A threonine at the start of a helix, hydrogen-bonded to the backbone of an antibody loop, marks this site on the cell envelope integrity inner membrane protein TolA. Beside the helix runs a strand bearing an arginine and neighbouring valines.

The target sequence is: MNRKVYLLAATLLIGCQGNDQQSQKQKQEFRVVNSWANDFINAVMGDFSDINEYAGRSCTIRVHQPKGSHKITGMRVVEGDTRLCIAATKAIQAASDKGVLPLTPGPVGEEFPLDINP

The binder is an antibody Fv, and it starts as: VH: EVQLVESGGGVVQPGRSLRLSCAASGFTFSSYGMHWVRQAPGKGPEWVAVIRGDGDDKHSADSVKGRFTISRDNSFNTLYLQMNSLGPEDTAVYYCARDQEEEDWFFIPGTFDFWGQGTLVTVSS VL: QSVLTQPPSVSGAPGQRVTISCTGSSSNNLADLYVHWYQQLPGRAPKLLIFDNNKRPSGVPDRFSGSKSGTSASLAITGLQTEDEAYYYCQSNGDSVTPGVFGGGTKVTVL

Structure prediction before any mutation:
């Protein structure tokens, strides 16, 4: 499966003027966020078996997930293909209802964008 | 209770400009996307423009693109529509409409759960 | 322009059932979309009557119901009452989630 849901988390601005310790901290935070994003995508894909029907379409959804919760408290479709967006929100809701979404890591805020590009 | 009150309508000549306002109360204005929807005499509603609660994400219908600008001032709970280069085809009642908020797990914008009373815009010579 | 087709009028006697269809086009069909319905009394603003195909907002009587099958949506009014005489509009998102598309409206006449 090489179709990817790209998660664009709101990342705190990390200054470019850091020393070597700051650069290493930035790299670790990116690894944590990337690992989390993959886990999030995998959890959502568990309820999105027909995603290939939407190849070439896109959808952007903002998700609100409180720290410490495996469930979201809301999401809002920002833009994209209506049919993909409906399907994607249903898949995200199903993953949330099952409690299988990963906890958000420290660098990720409670509200973050999810870009879906099958 | 949710209230939306439009103002600023009137009779104008073709080519002129007009600015509509919508005063909102009874809800957290900044948490909701807001729309302008118009209705020409004897016709169904036509969506005109949307602005998201954060104020930066806005879109308008092709029929008004480049001529109409939606904006909001969340500190005064007010929605605006700047209408330039008006023509007779813009004659309609203009409604301020609230998008249904995702507070109840709603996920697709474009459900208009509350509407104002409307303000009439007539473009005639 | 509207891409949702509704009959221009329907009528029924008090107590009867009437239905209003809403049909998309091949380029804007309703198969995987949500459809909403609005009631507009004479001289009044539209009021949300049904959302997401079949859900009723608080305060809307259960004699109003919505359904969708394939590329067509339907609003049913059972127990028709004289105050139900109004225009009814269907609405859905188009291919993009931003713009809304309304039908041309159906006048319900109570005989």
């Amino acid at each position: 499966m090489n179709r990817k849901v790209y998660l664009l988390a709101a990342t705190l601005l990390i200054g470019c003027q850091g020393n070597d310790q700051q650069s290493q901290k930035q790299k670790q935070e990116f690894r944590v966020v990337n690992s989390w994003a993959n886990d999030f995508i995998n959890a959502v894909m568990g309820d999105f078996s027909d995603i290939n029907e939407y190849a070439g379409r896109s959808c952007t959804i903002r998700v609100h997930q409180p720290k410490g919760s495996h469930k979201i408290t809301g999401m809002r479709v920002v833009e994209g293909d209506t049919r993909l967006c409906i399907a994607a929100t249903k898949a995200i809701q199903a993953a949330s209802d099952k409690g299988v979404l990963p906890l958000t890591p420290g660098p990720v805020g409670e509200e973050f964008p999810l870009d879906i590009n099958p | 209770e949710v209230q939306l009150v439009e103002s600023g309508g009137g009779v104008v000549q073709p080519g002129r400009s007009l600015r509509l306002s919508c005063a909102a109360s009874g809800f957290t204005f900044s948490s909701y996307g807001m729309h302008w929807v118009r209705q020409a005499p004897g016709k169904g509603p036509e969506w005109v423009a949307v602005i998201r609660g954060d104020g930066d994400d806005k879109h308008s219908a092709d029929s008004v693109k480049g001529r109409f600008t939606i904006s909001r001032d969340n500190s005064f709970n007010t929605l605006y529509l700047q209408m330039n280069s008006l023509g007779p085809e813009d004659t309609a009642v203009y409604y301020c409409a609230r998008d249904q908020e995702e507070e109840d797990w709603f996920f697709i914008p474009g459900t208009f759960d509350f509407w104002g009373q409307g303000t009439l815009v007539t473009v005639s010579s | 322009q509207s891409v949702l087709t509704q009959p221009p009028s329907v009528s029924g006697a008090p107590g009867q059932r009437v239905t209003i269809s809403c049909t998309g086009s091949s380029s804007n069909n309703l198969a995987d979309l949500y459809v909403h319905w609005y009631q507009q009394l004479p001289g009044r603003a539209p009021k949300l009557l049904i959302f997401d195909n079949n859900k009723r907002p608080s305060g809307v009587p259960d004699r109003f119901s919505g359904s969708k099958s394939g590329t067509s949506a339907s609003l049913a009014i059972t127990g028709l009452q004289t105050e139900d005489e109004a225009y009814y509009y269907c609405q859905s998102n188009g291919d993009s989630v931003t713009p809304g598309v309304f039908g041309g409206g159906t006048k319900v006449t109570v005989l």

Numbering is sequential along each chain rather than by an antibody scheme. All structures and outcomes here are computed predictions, not laboratory measurements.

## Design 1

Q: What happens when the starting design takes light-chain D32->V and Y34->N, both in CDR-L1?

A: Computed binding goes down sharply. Light-chain Y34 rests against target I86 on the helix, while light-chain D32 only grazes it. A small, polar asparagine may cover that isoleucine poorly, but the variant cannot be placed reliably, so its contacts are unknown. The start remains the running best.

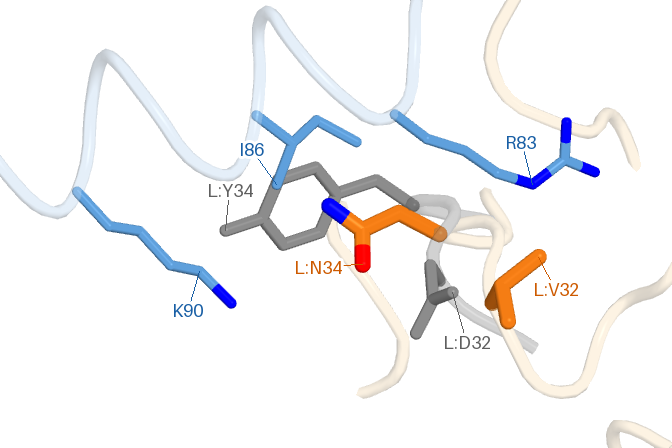
Light-chain D32->V and Y34->N are overlaid on the earlier pose near target R83, I86 and K90, with old side chains gray, new ones orange and target residues blue. Dashes in these pictures mark polar contacts in a single prediction; some don't hold up in repeat predictions, and the text doesn't count them.

## Design 2

Q: How does the design fare with heavy-chain R52->Y, D57->E and I108->L?

A: The predicted effect is positive, and all three carry forward. In CDR-H2, heavy-chain R52 hydrogen-bonds to the backbone of target V77 but holds a positive charge near target R76. Tyrosine instead lies against R76. Heavy-chain D57 hardly reaches target V78, whereas the longer glutamate contacts it and forms a salt bridge with R76.

Trading repulsion for attraction plausibly explains the gain, even though light-chain D95 loses its salt bridge to target R83. In CDR-H3, heavy-chain L108 covers target V77 and I86, as the isoleucine does.

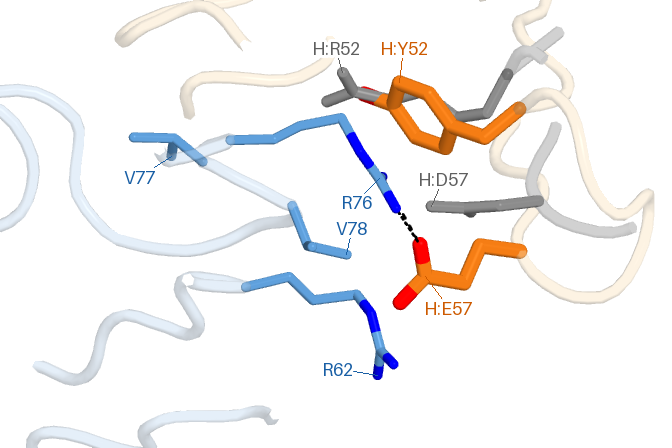
Heavy-chain R52->Y and D57->E appear with target R62, R76, V77 and V78.

## Design 3

Q: What follows from heavy-chain W105->F and P109->S with light-chain D95->G?

A: The predicted effect is strongly negative, and no dependable pose emerges. In the running best, heavy-chain W105 lies over target G74 and M75, heavy-chain P109 meets target V77, and the backbone of light-chain D95 bonds to target T82, the threonine starting the helix. Removing proline and adding glycine may loosen CDR-H3 and CDR-L3.

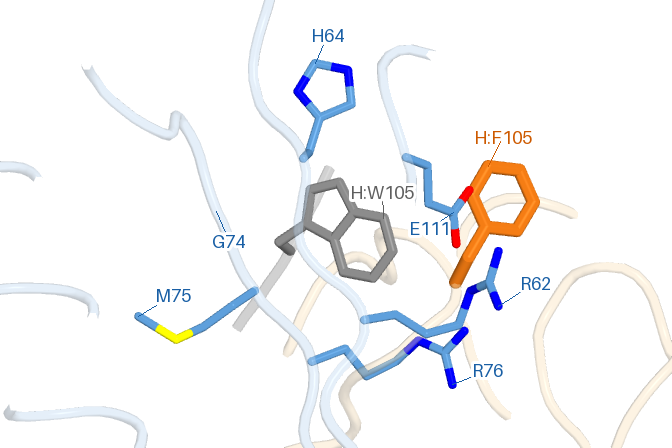
Heavy-chain W105->F is overlaid on the earlier pose beside target G74, M75 and R76.

## Design 4

Q: Which way does computed binding move with heavy-chain Y52->F plus light-chain N29->D and V97->K?

A: It goes far down, leaving the binder's placement uncertain. Light-chain V97 nestles among target V77, E79, T82 and C85, where a long, charged lysine probably fits badly. The other substitutions alter residues touching target R76 and R83, so the cause is not isolated.

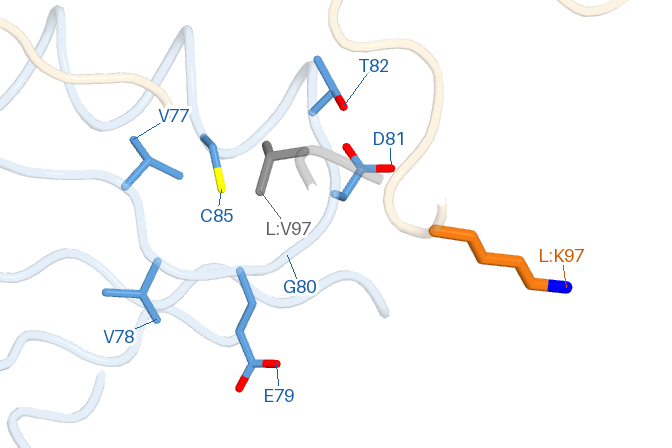
Light-chain V97->K is set on the earlier pose among target V77, E79, T82 and C85.

## Design 5

Q: What about heavy-chain Y52->D with light-chain L33->K and S96->T?

A: Computed binding drops steeply, with no trustworthy complex to inspect. Aspartate removes the ring lying against target R76, and lysine puts a positive charge where light-chain L33 touches target R83. Either could hurt. Light-chain S96 bonds to target T82 through its backbone, so the part threonine plays is unclear.

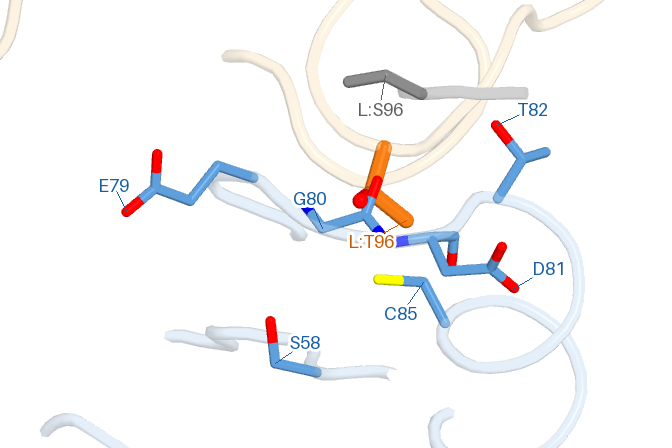
Light-chain S96->T is superimposed on the earlier pose near target G80, D81 and T82.

## Design 6

Q: What do heavy-chain L108->V and light-chain N29->R and G94->I do together?

A: They have a large negative predicted effect, and the pose is unresolved. The shorter valine may not span target V77 and I86. Arginine brings like charge toward target R83, which the light-chain N29 backbone engages. Isoleucine could crowd the spot where the light-chain G94 backbone bonds to target T82.

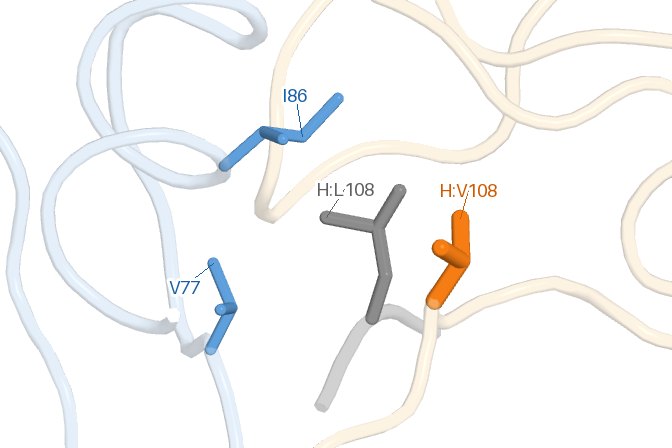
Heavy-chain L108->V is laid over the earlier pose beside target V77 and I86.

## Design 7

Q: How do heavy-chain W105->R and light-chain V97->T compare with the running best?

A: Computed binding goes down. The tryptophan's cover of target G74 and M75 gives way to an arginine that just brushes target Q93. Light-chain T97 keeps the backbone bonds and adds a hydrogen bond to the backbone of target G80, but both it and heavy-chain H59 lose touch with target E79. Light-chain D95 also loses a bond to target T82. These losses seem to outweigh the new bond.

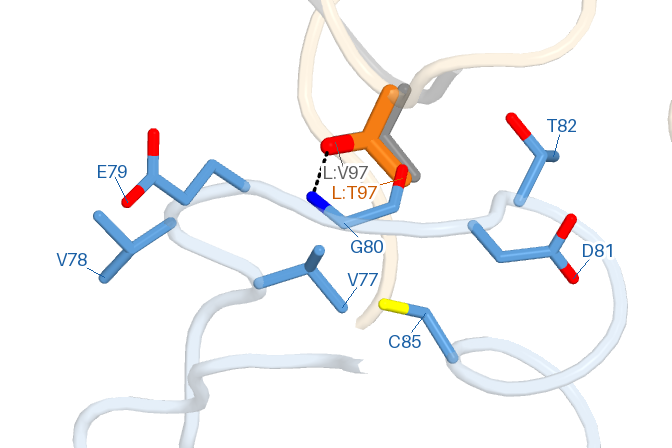
Light-chain V97->T sits among target V77, G80, T82 and C85.

## Design 8

Q: What comes of heavy-chain W105->Y and F107->W in CDR-H3?

A: Computed binding is essentially unchanged, so design 2 stays the running best. Heavy-chain Y105 lies against target T73 and G74 instead of G74 and M75, and hydrogen-bonds to the T73 backbone. Heavy-chain W107 keeps the backbone pairing with target V77. In this combination, one aromatic ring apparently stands in for another.

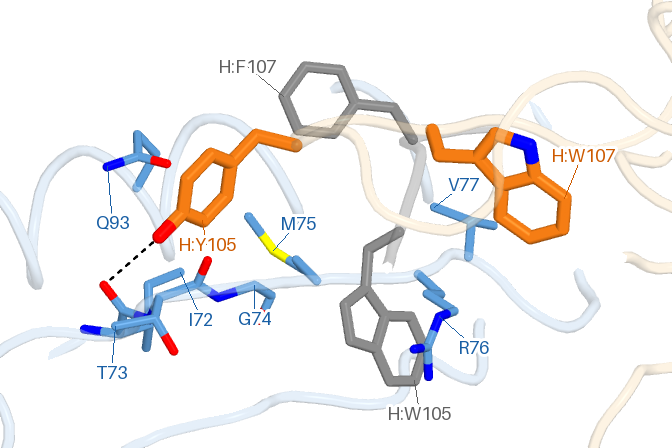
Heavy-chain W105->Y and F107->W appear along target T73 to V77, with the old binder overlaid on the new pose.

## Design 9

Q: What is the result of light-chain S96->Q and T98->N in CDR-L3?

A: Computed binding goes up, and both join the running best. Light-chain T98 only skims target V78 and E79, whereas asparagine hydrogen-bonds to the V78 backbone. Light-chain Q96 preserves the backbone bond to target T82. Elsewhere, heavy-chain E102 settles against target R76, while heavy-chain E103 nears the like-charged target E111. An amide suits exposed strand backbone, so the new bond may contribute, though neither substitution is tested alone.

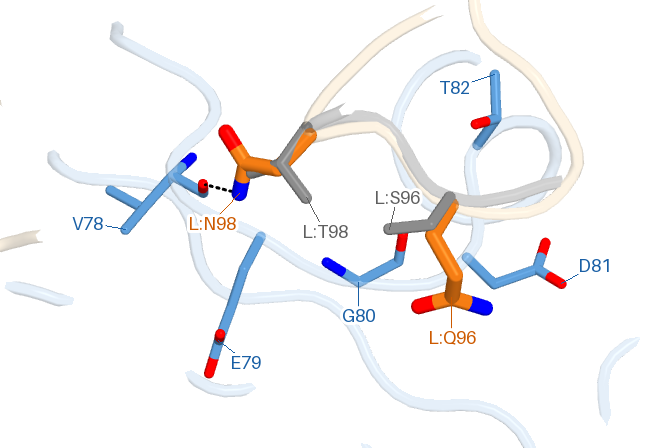
Light-chain S96->Q and T98->N are drawn with target V78 to T82.

## Design 10

Q: Where do heavy-chain F107->W and L108->I lead?

A: The predicted effect is negative. Heavy-chain W107 keeps the backbone bond to target V77, adds one to target M75 and leans on target R76. Heavy-chain I108 still meets target V77 and I86, so the contacts do not explain the decline. Because the same tryptophan is tolerated in design 8, the branching of isoleucine is a suspect, but the backgrounds differ.

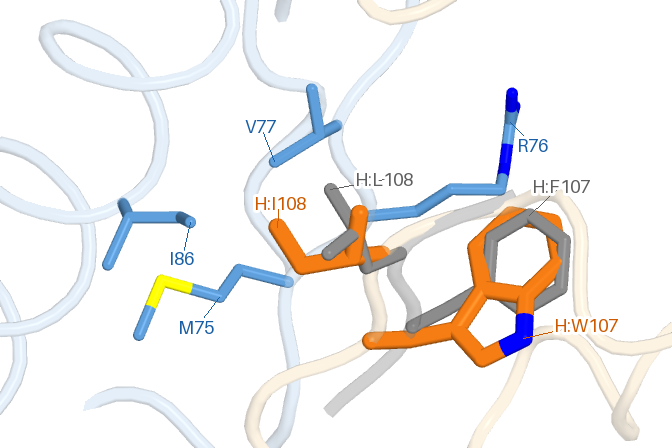
Heavy-chain F107->W and L108->I are shown with target M75, R76, V77 and I86.

## Design 11

Q: How does the running best respond to light-chain N93->H and P99->D?

A: The predicted effect is positive, and both CDR-L3 substitutions are kept. Light-chain H93 touches target T82 as the asparagine does, and neither residue at light-chain 99 has a lasting target contact. Heavy-chain E103 no longer sits close to target E111, but heavy-chain E102 loses its packing with target R76, as does light-chain V97 with T82. These shifts offer no clear reason for the gain.

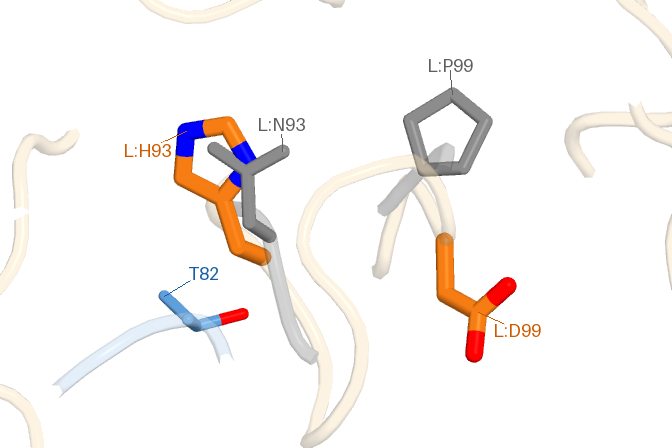
Light-chain N93->H and P99->D appear with target T82.

## Design 12

Q: What happens with heavy-chain E103->M and F106->R?

A: The predicted effect is about neutral, and neither is kept. Methionine gives up the glutamate's contact with target R76, but heavy-chain E102 forms a salt bridge there. Heavy-chain F106 rests on target T89 and K90, whereas arginine hydrogen-bonds to target Q93 and the backbone of target T73. It also lies against T73, a contact heavy-chain W105 loses. Gains and losses may cancel.

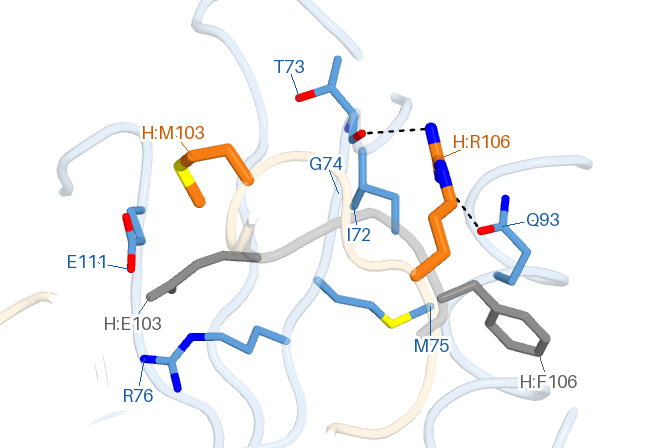
Heavy-chain E103->M and F106->R are drawn with target T73, R76, Q93 and E111.

## Design 13

Q: What do light-chain D95->T and V97->Q do?

A: Computed binding goes down by a wide margin. Light-chain T95 retains the backbone bonds to target T82. Light-chain Q97 still touches target V77, but trades target E79 for T82 and loses its backbone pairing with target G80. Heavy-chain W105 also leaves target T73. A longer, polar side chain in place of valine may disturb the fit of CDR-L3.

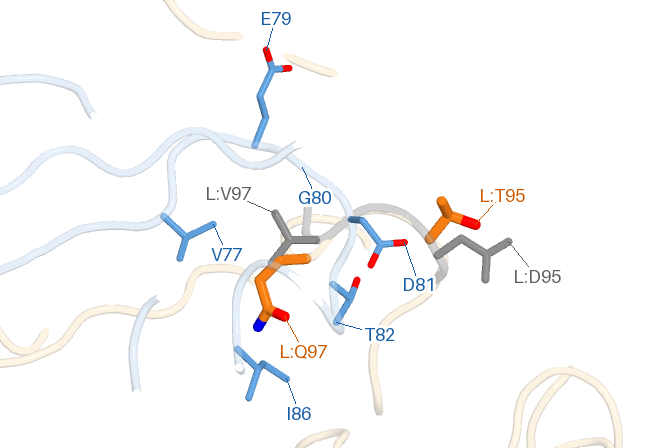
Light-chain D95->T and V97->Q appear beside target V77, E79, G80 and T82.

## Design 14

Q: How do heavy-chain Y52->D and F106->M fare alongside light-chain L33->Y?

A: The predicted effect is heavily negative, with no credible pose. The heavy-chain substitutions remove rings from target R76 and from target T89 and K90, while tyrosine adds bulk beside target R83. As in design 5, aspartate may be too short to replace the ring against R76, despite its complementary charge.

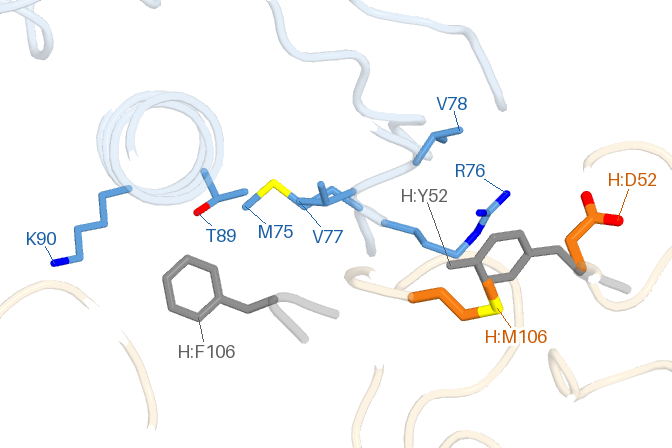
Heavy-chain Y52->D and F106->M are overlaid on the earlier pose with target R76, T89 and K90.

## Design 15

Q: What follows from light-chain D32->V and G94->N?

A: Computed binding falls a long way, and the binder cannot be positioned with confidence. Light-chain D32 makes only glancing contact with target R83 and I86, while the light-chain G94 backbone bonds to target T82. The loop may need glycine's small size or flexibility, consistent with design 6. However, the valine also appears in design 1, so either substitution could be responsible.

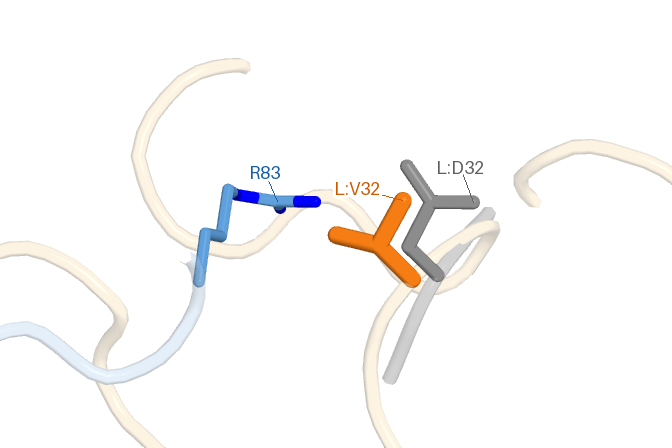
Light-chain D32->V is set on the earlier pose near target R83.

## What this target wants

Design 11 is the overall best, with computed binding far above the start and a moderately confident predicted interface. It carries heavy-chain R52->Y, D57->E and I108->L, and light-chain N93->H, S96->Q, T98->N and P99->D.

Its sequence is: VH: EVQLVESGGGVVQPGRSLRLSCAASGFTFSSYGMHWVRQAPGKGPEWVAVIYGDGDEKHSADSVKGRFTISRDNSFNTLYLQMNSLGPEDTAVYYCARDQEEEDWFFLPGTFDFWGQGTLVTVSS VL: QSVLTQPPSVSGAPGQRVTISCTGSSSNNLADLYVHWYQQLPGRAPKLLIFDNNKRPSGVPDRFSGSKSGTSASLAITGLQTEDEAYYYCQSHGDQVNDGVFGGGTKVTVL

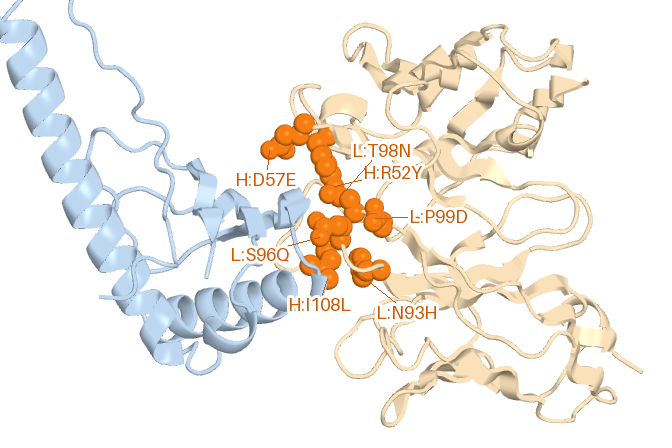
The whole final complex shows the target in pale blue and the binder in pale orange, with side chains that differ from the start as orange spheres.

Since substitutions always come in groups, preferences at single positions are inferences. Along the target's strand, the predictions favor tyrosine at heavy-chain 52 and glutamate at heavy-chain 57 around R76, plus tryptophan or tyrosine at heavy-chain 105 over G74. Toward the helix, they favor hydrophobic cover: heavy-chain L108 across target V77 and I86, light-chain Y34 on I86, and light-chain L33 against target R83.

Around target T82, the predictions favor a CDR-L3 that keeps its backbone hydrogen bonds, with glycine at light-chain 94, a compact, nonpolar valine at light-chain 97, and asparagine at light-chain 98 reaching the backbone of target V78. They disfavor positive charge near target R76 or R83, polar or long side chains at light-chain 97, added bulk at light-chain 94, and aspartate in place of the ring at heavy-chain 52.